Scientist: Which surface does this 88-residue minibinder cover on its target, the Activator of Hsp90 ATPase homologue 1/2-like C-terminal domain-containing protein from Burkholderiales?

The target is: MPATQSQADEQVRIERNYPVAIEKVWQAWTDPQALSRWFGASNEGSTTSAEVDLRAGGRYRITTTLADGKTNDVSGEYQVVEVRHRLVFSWAWRSTPDRVSRVSIHFVAREDGTTDLHFVHDRFFDAQARQNHERGWQTLFVHLDACIQNPSEGH

The starting binder is: SELELSDVANITFVEKGKKGNIFTVYFEDGMPFEIPLKEAYKYAKENYEKAEKLLKSGKLSKEEREELEKRRKRLAEIIKMLEEELKQ

A model of the two together, with the target as the first chain:
């Protein structure tokens, strides 16, 4: 059965085409230094770090530490790691560790040397969680786009 | 229409961004996002009003009431901070 309109409203879906080779797009999602650069950009006085064990069953953690010492921490487990093709991982905030959602990313190298990225975040706890994540991903994809297109300058 | 706990945003804190009057909103279960100061204030006020109405309804379980009281307290603190920024 095809997906209904209500099912489409239960997820965040983002599509991009980047004028770079697939390895650069893959690195933006899997390299801790790249993650730390784009995930936490624009916050005055804050820093972001990432830890990645890139394998099925491995874990990742991304922590933003604010100027006053408060932290915002997300972590999860890689469920699928198909190098430069597909990445699937769980997603839970430390403040709500029992609310586990899923990120799925598909990478497609095109013949013209560009790369398509197909991003889906689903399995949200409720509609509010979905909306909050949609708003946040819209912000962060601006930073991700810049990171991918200028990776040699990223730090 | 019936107001529910899930209609009240679970904002944990906001932080002034590097660029002008842009703030980052943080959630207990959500991605941070950037929003202009005036819109952040409106958003926080709207959610505070929803929390007040729902708390007065008498329809919440003990657990829901405790969670909503936490959200209301955070929203009140955020509104106060944003009001100080608006005076600038």
């Amino acid at each position: 059965m095809p997906a209904t309109q209500s099912q489409a409203d239960e997820q965040v879906r983002i599509e991009r085409n980047y004028p770079v080779a697939i390895e650069k797009v893959w690195q933006a999602w899997t390299d801790p230094q790249a993650l730390s650069r784009w995930f936490g950009a624009s916050n005055e006085g804050s820093t972001t770090s990432a830890e990645v064990d890139l394998r099925a069953g491995g874990r990742y953690r991304i922590t933003t530490t604010l100027a006053d010492g408060k932290t915002n921490d997300v972590s999860g487990e890689y469920q699928v790691v198909e190098v430069r093709h597909r990445l699937v991982f769980s997603w839970a905030w430390r403040s709500t560790p029992d609310r586990v959602s899923r990120v799925s990313i598909h990478f497609v190298a095109r013949e013209d040397g560009t790369t398509d990225l197909h991003f889906v975040h689903d399995r949200f706890f409720d509609a509010q969680a979905r909306q909050n994540h949609e708003r946040g991903w819209q912000t962060l994809f601006v930073h991700l786009d810049a990171c991918i297109q200028n990776p040699s300058e990223g730090h | 229409s019936e107001l529910e706990l899930s209609d009240v945003a679970n904002i944990t804190f906001v932080e002034k961004g590097k660029k002008g009057n842009i703030f980052t909103v943080y959630f207990e279960d959500g991605m941070p996002f950037e929003i202009p100061l005036k819109e952040a204030y409106k958003y926080a006020k709207e959610n505070y009003e929803k929390a007040e109405k729902l708390l007065k309804s008498g329809k919440l379980s003990k657990e829901e009431r405790e969670e909503l009281e936490k959200r209301r307290k955070r929203l009140a603190e955020i509104i106060k901070m944003l009001e100080e920024e608006l005076k600038q």

Colleague: Its strands and loops lie against the target helix running through Gln128, Asn132 and Arg135, a hydrophobic patch around Trp93, and the loops bearing Asn43 and Thr96. All structures and outcomes here are computed predictions, with nothing measured in a lab.

Scientist: What does Asn10Asp do in a binder loop?

Colleague: The design ranks higher and becomes the current lead. Asn10 has no stable partner, whereas Asp10 makes a backbone hydrogen bond with target Gln128. Binder Glu15 and Glu34 lose contacts, and a backbone bond doesn't clearly explain a preference for aspartate.

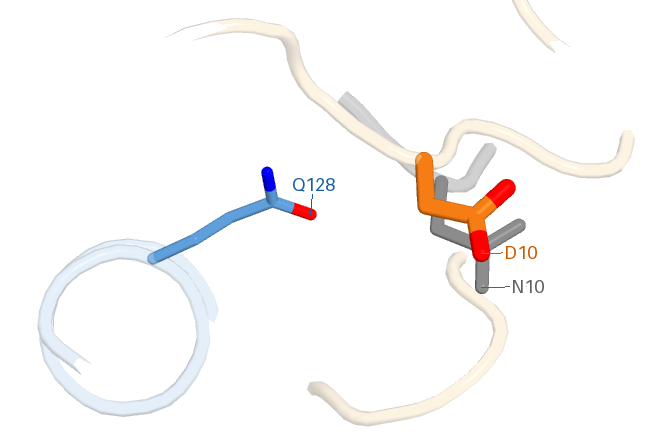
Asn10Asp is shown beside target Gln128, with the old side chain gray, the new one orange and the target blue. Only one of the repeated predictions is pictured each time, with dashes for its possible hydrogen bonds; the text counts only contacts that most of the models share.

Scientist: And Tyr43Asn, in the binder's first helix?

Colleague: It ranks about the same, so Tyr43 stays. In the current lead the tyrosine only grazes target Asn132, and asparagine makes no lasting contact. Binder Arg71 replaces Asp10 in hydrogen bonding to target Gln128.

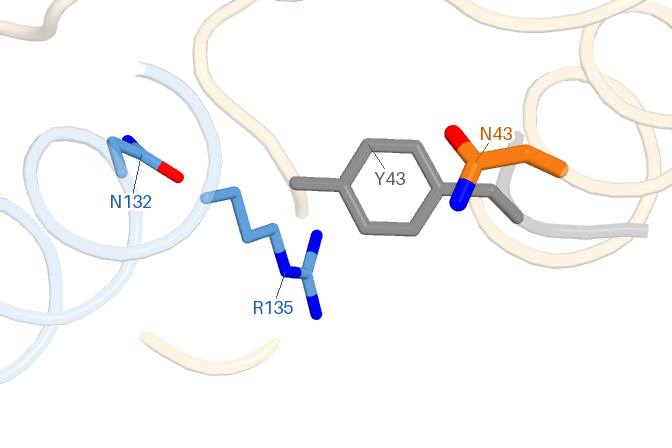
Tyr43Asn is shown with target Asn132 and Arg135.

Scientist: What about Ala40Leu, in the same helix?

Colleague: That ranks higher and joins Asn10Asp in the current lead. Neither side chain keeps contact with the target. Target Gln128 again switches from binder Asp10 to Arg71, but that brings no gain with Tyr43Asn, so the contacts don't explain this result. Perhaps leucine improves the binder's internal packing.

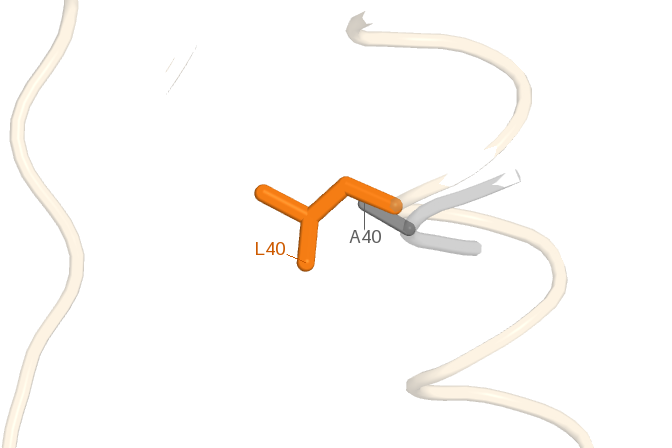
Ala40Leu is shown with no target residue near enough to draw.

Scientist: How does Tyr43Phe fare?

Colleague: The rank hardly moves, and the current lead stands. Here Tyr43 rests against target Arg135 and hydrogen bonds to it. Phenylalanine, lacking the hydroxyl, keeps neither interaction, which suggests both are dispensable.

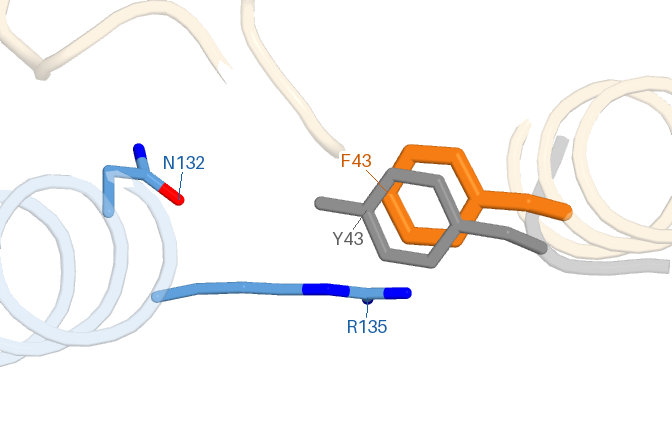
Tyr43Phe appears alongside target Asn132 and Arg135.

Scientist: And Phe33Val, in the binder's third strand?

Colleague: It ranks level with the current lead and isn't kept. Valine lies against target Arg135 as phenylalanine does, so the ring seems unnecessary. The backbone hydrogen bond between binder Met31 and target Asn132 disappears at no evident cost.

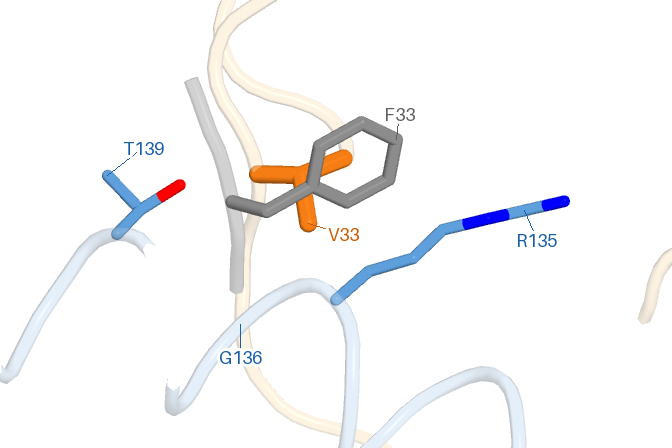
Phe33Val is shown with target Arg135, Gly136 and Thr139.

Scientist: What happens with Met31Trp, on that strand?

Colleague: The design ranks far lower and is dropped. Met31 nestles among target Phe39, Trp91, Trp93, His133, Gly136, Trp137 and Leu140. With tryptophan, the binder cannot be placed reliably. I infer that this largely hydrophobic pocket accepts a flexible chain better than a bulky, rigid ring.

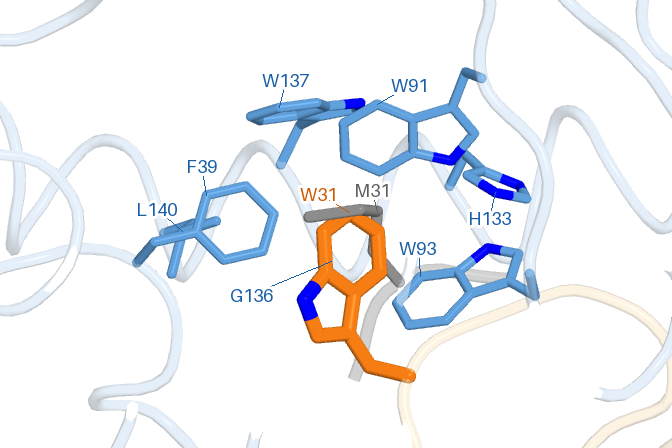
Met31Trp is shown among target Phe39, Trp91, Trp93, His133, Gly136, Trp137 and Leu140.

Scientist: What about the loop mutation Lys19Leu?

Colleague: There is no real change in rank, so Lys19 remains. Lysine only brushes target Glu44, and leucine finds no regular partner.

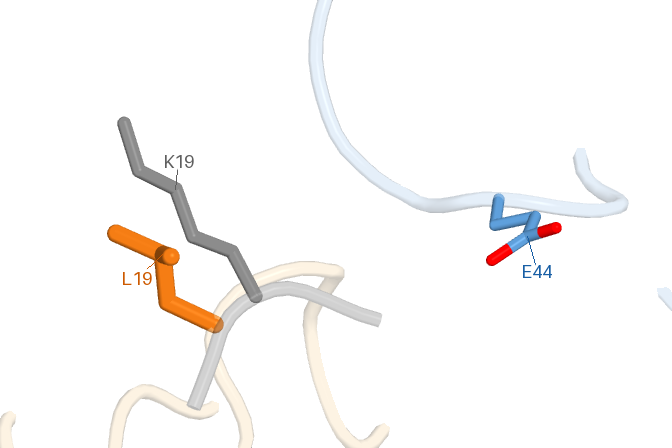
Lys19Leu appears beside target Glu44.

Scientist: And Asp29Tyr, in the loop before the third strand?

Colleague: It ranks much lower, so Asp29 stays. Aspartate sits against target Thr96 and Arg99, forming a salt bridge with the arginine. Tyrosine touches both but cannot pair charges, and binder Phe13, Glu15 and Glu28 lose contacts too. Lost charge or added bulk could be responsible.

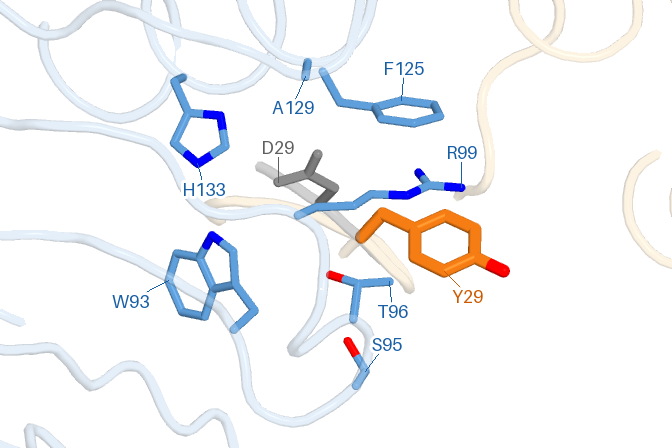
Asp29Tyr is shown with target residues including Trp93, Ser95, Thr96 and Arg99.

Scientist: Does Lys19Glu change anything?

Colleague: It ranks about the same and is set aside. The faint contact with target Glu44 goes, and nothing replaces it. Positive, hydrophobic and negative side chains fare alike, suggesting a peripheral position.

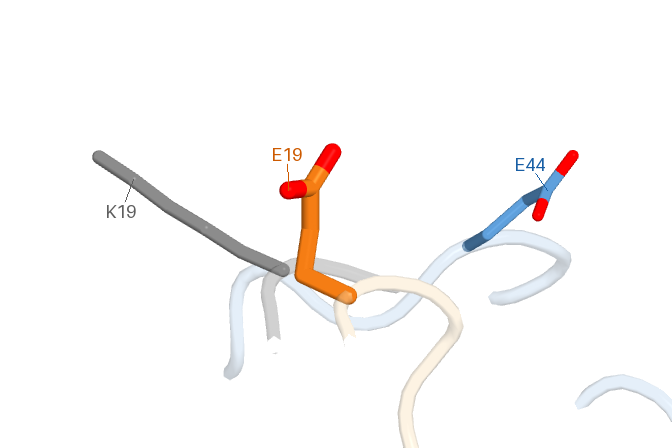
Lys19Glu is drawn with target Glu44.

Scientist: How about Asp29Asn?

Colleague: This design ranks far lower, leaving the current lead in place. Asparagine still touches target Arg99 and hydrogen bonds to Thr96 and, through backbone, Asn132. However, the salt bridge is gone, as are hydrogen bonds from binder Met31 and Arg71. Since asparagine is nearly aspartate's size, charge looks more important than bulk.

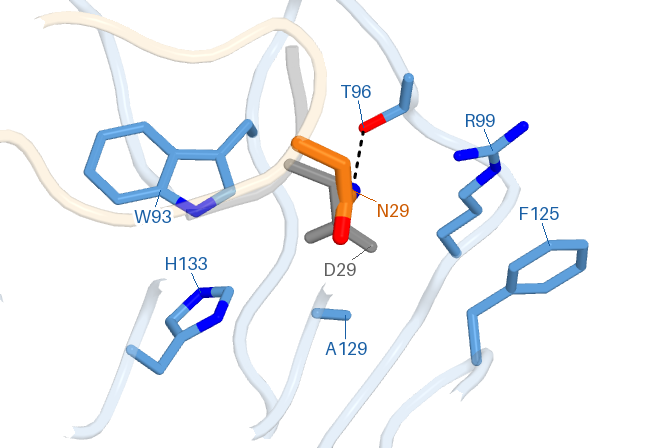
Asp29Asn is shown with target residues including Trp93, Thr96, Arg99 and His133.

Scientist: What does Pro32Phe do in the third strand?

Colleague: It ranks far higher and enters the current lead. Proline touches only target Trp93, while phenylalanine also reaches Gly40, Ala41 and Leu140. Binder Ser6, Asp10 and Asp29 gain contacts, and Glu15, Tyr26 and Glu28 lose some. The ring probably buries more hydrophobic surface, and removing proline may also suit the strand.

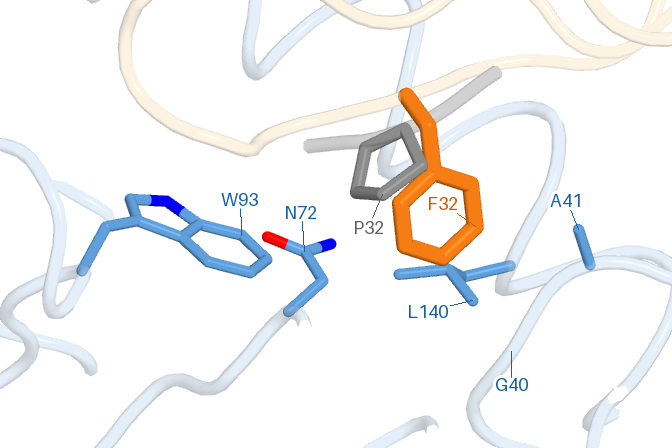
Pro32Phe is shown with target Gly40, Ala41, Asn72, Trp93 and Leu140.

Scientist: And Met31His?

Colleague: That ranks far lower, so methionine stays. Met31 now lies against target Trp93, His133, Gly136 and Trp137, while histidine yields no trustworthy arrangement of the complex. Like tryptophan, it brings a rigid ring with polar nitrogen, which may fit this pocket poorly.

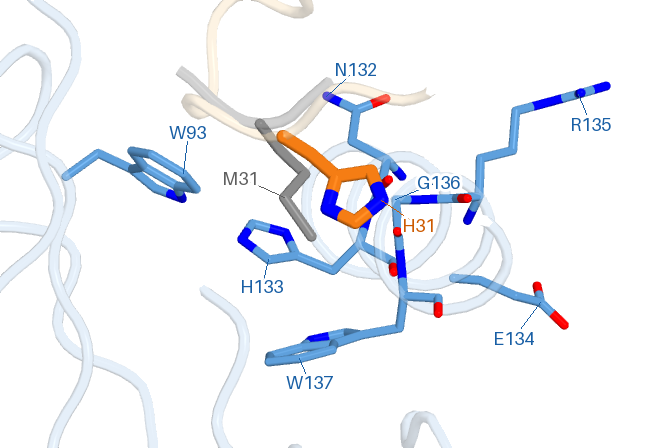
Met31His is laid onto the earlier design's pose, with target residues including Trp93, His133, Gly136 and Trp137.

Scientist: What about Leu5Val, near the binder's amino terminus?

Colleague: Its rank is essentially unchanged, and Leu5 is retained. Either side chain just skims target Gln128. Binder Asp29 trades contact with target Trp93 for a backbone hydrogen bond with Thr96.

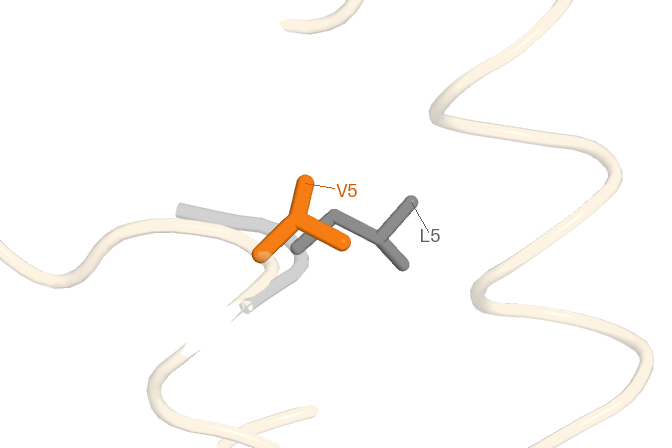
Leu5Val is shown with no target residue close enough to include.

Scientist: How does Phe33Ala compare?

Colleague: It ranks lower and isn't carried forward. Alanine still touches target Arg135, but binder Ser6 and Asp10 lose packing around target Ala127 and Gln128. New contacts, including a salt bridge from binder Glu39 to Arg135, don't compensate. Given that an earlier lead tolerates valine, this position may need some hydrophobic bulk.

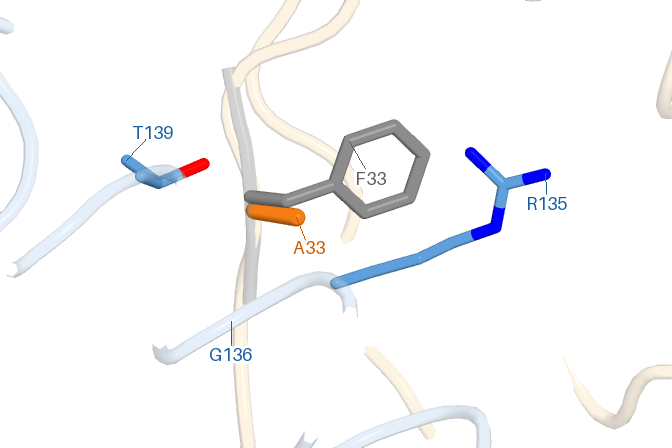
Phe33Ala appears with target Arg135, Gly136 and Thr139.

Scientist: And Asp29Met?

Colleague: The design ranks lower, so the current lead holds. Asp29 here touches target Trp93 and makes a backbone hydrogen bond with Ser95. Methionine keeps that bond but leans on target Asn132 and His133, while binder Ser6 and Asp10 lose packing. Charge may again matter, although this lead lacks the Arg99 salt bridge, so that pairing cannot be the whole explanation.

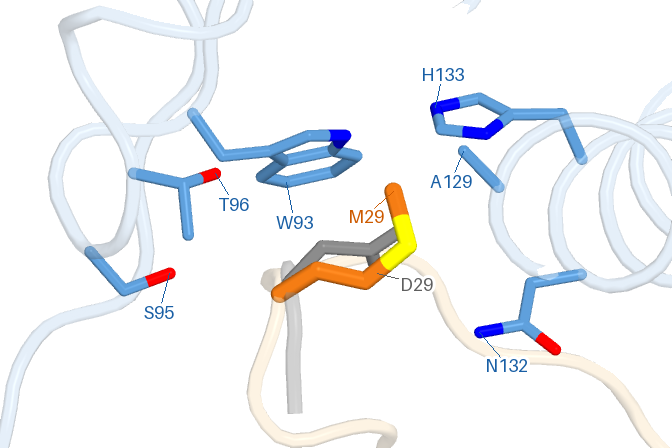
Asp29Met is shown with target Trp93, Ser95, Thr96, Ala129, Asn132 and His133.

Scientist: Which design is best overall?

Colleague: Asn10Asp/Pro32Phe/Ala40Leu, which ranks far higher than the start and has a confidently predicted interface.

Its sequence is: SELELSDVADITFVEKGKKGNIFTVYFEDGMFFEIPLKELYKYAKENYEKAEKLLKSGKLSKEEREELEKRRKRLAEIIKMLEEELKQ

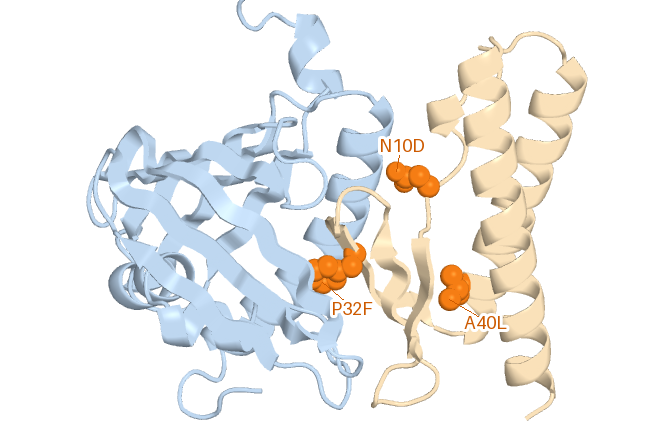
The whole complex shows the target in pale blue and the binder in pale orange, with Asn10Asp/Pro32Phe/Ala40Leu as orange spheres.

Scientist: So what does this target want from a binder?

Colleague: The predictions favor an interface centered on the binder's third strand and preceding loop: aspartate at 29, flexible methionine at 31 in the target's Trp93 and Trp137 pocket, phenylalanine at 32 reaching target Ala41 and Leu140, and a hydrophobic side chain larger than alanine at 33. They also favor Asp10 near target Gln128 and Leu40 away from the interface, for less certain reasons.

Around that center, binder Glu15, Thr24 and Tyr26 hydrogen bond to target Asn43, and binder Glu34 to target Ser42 and His143, though no mutation tests these. Binder positions 5, 19 and 43 tolerate the changes tried. The predictions argue against tryptophan or histidine at 31, alanine at 33, and uncharged replacements for Asp29.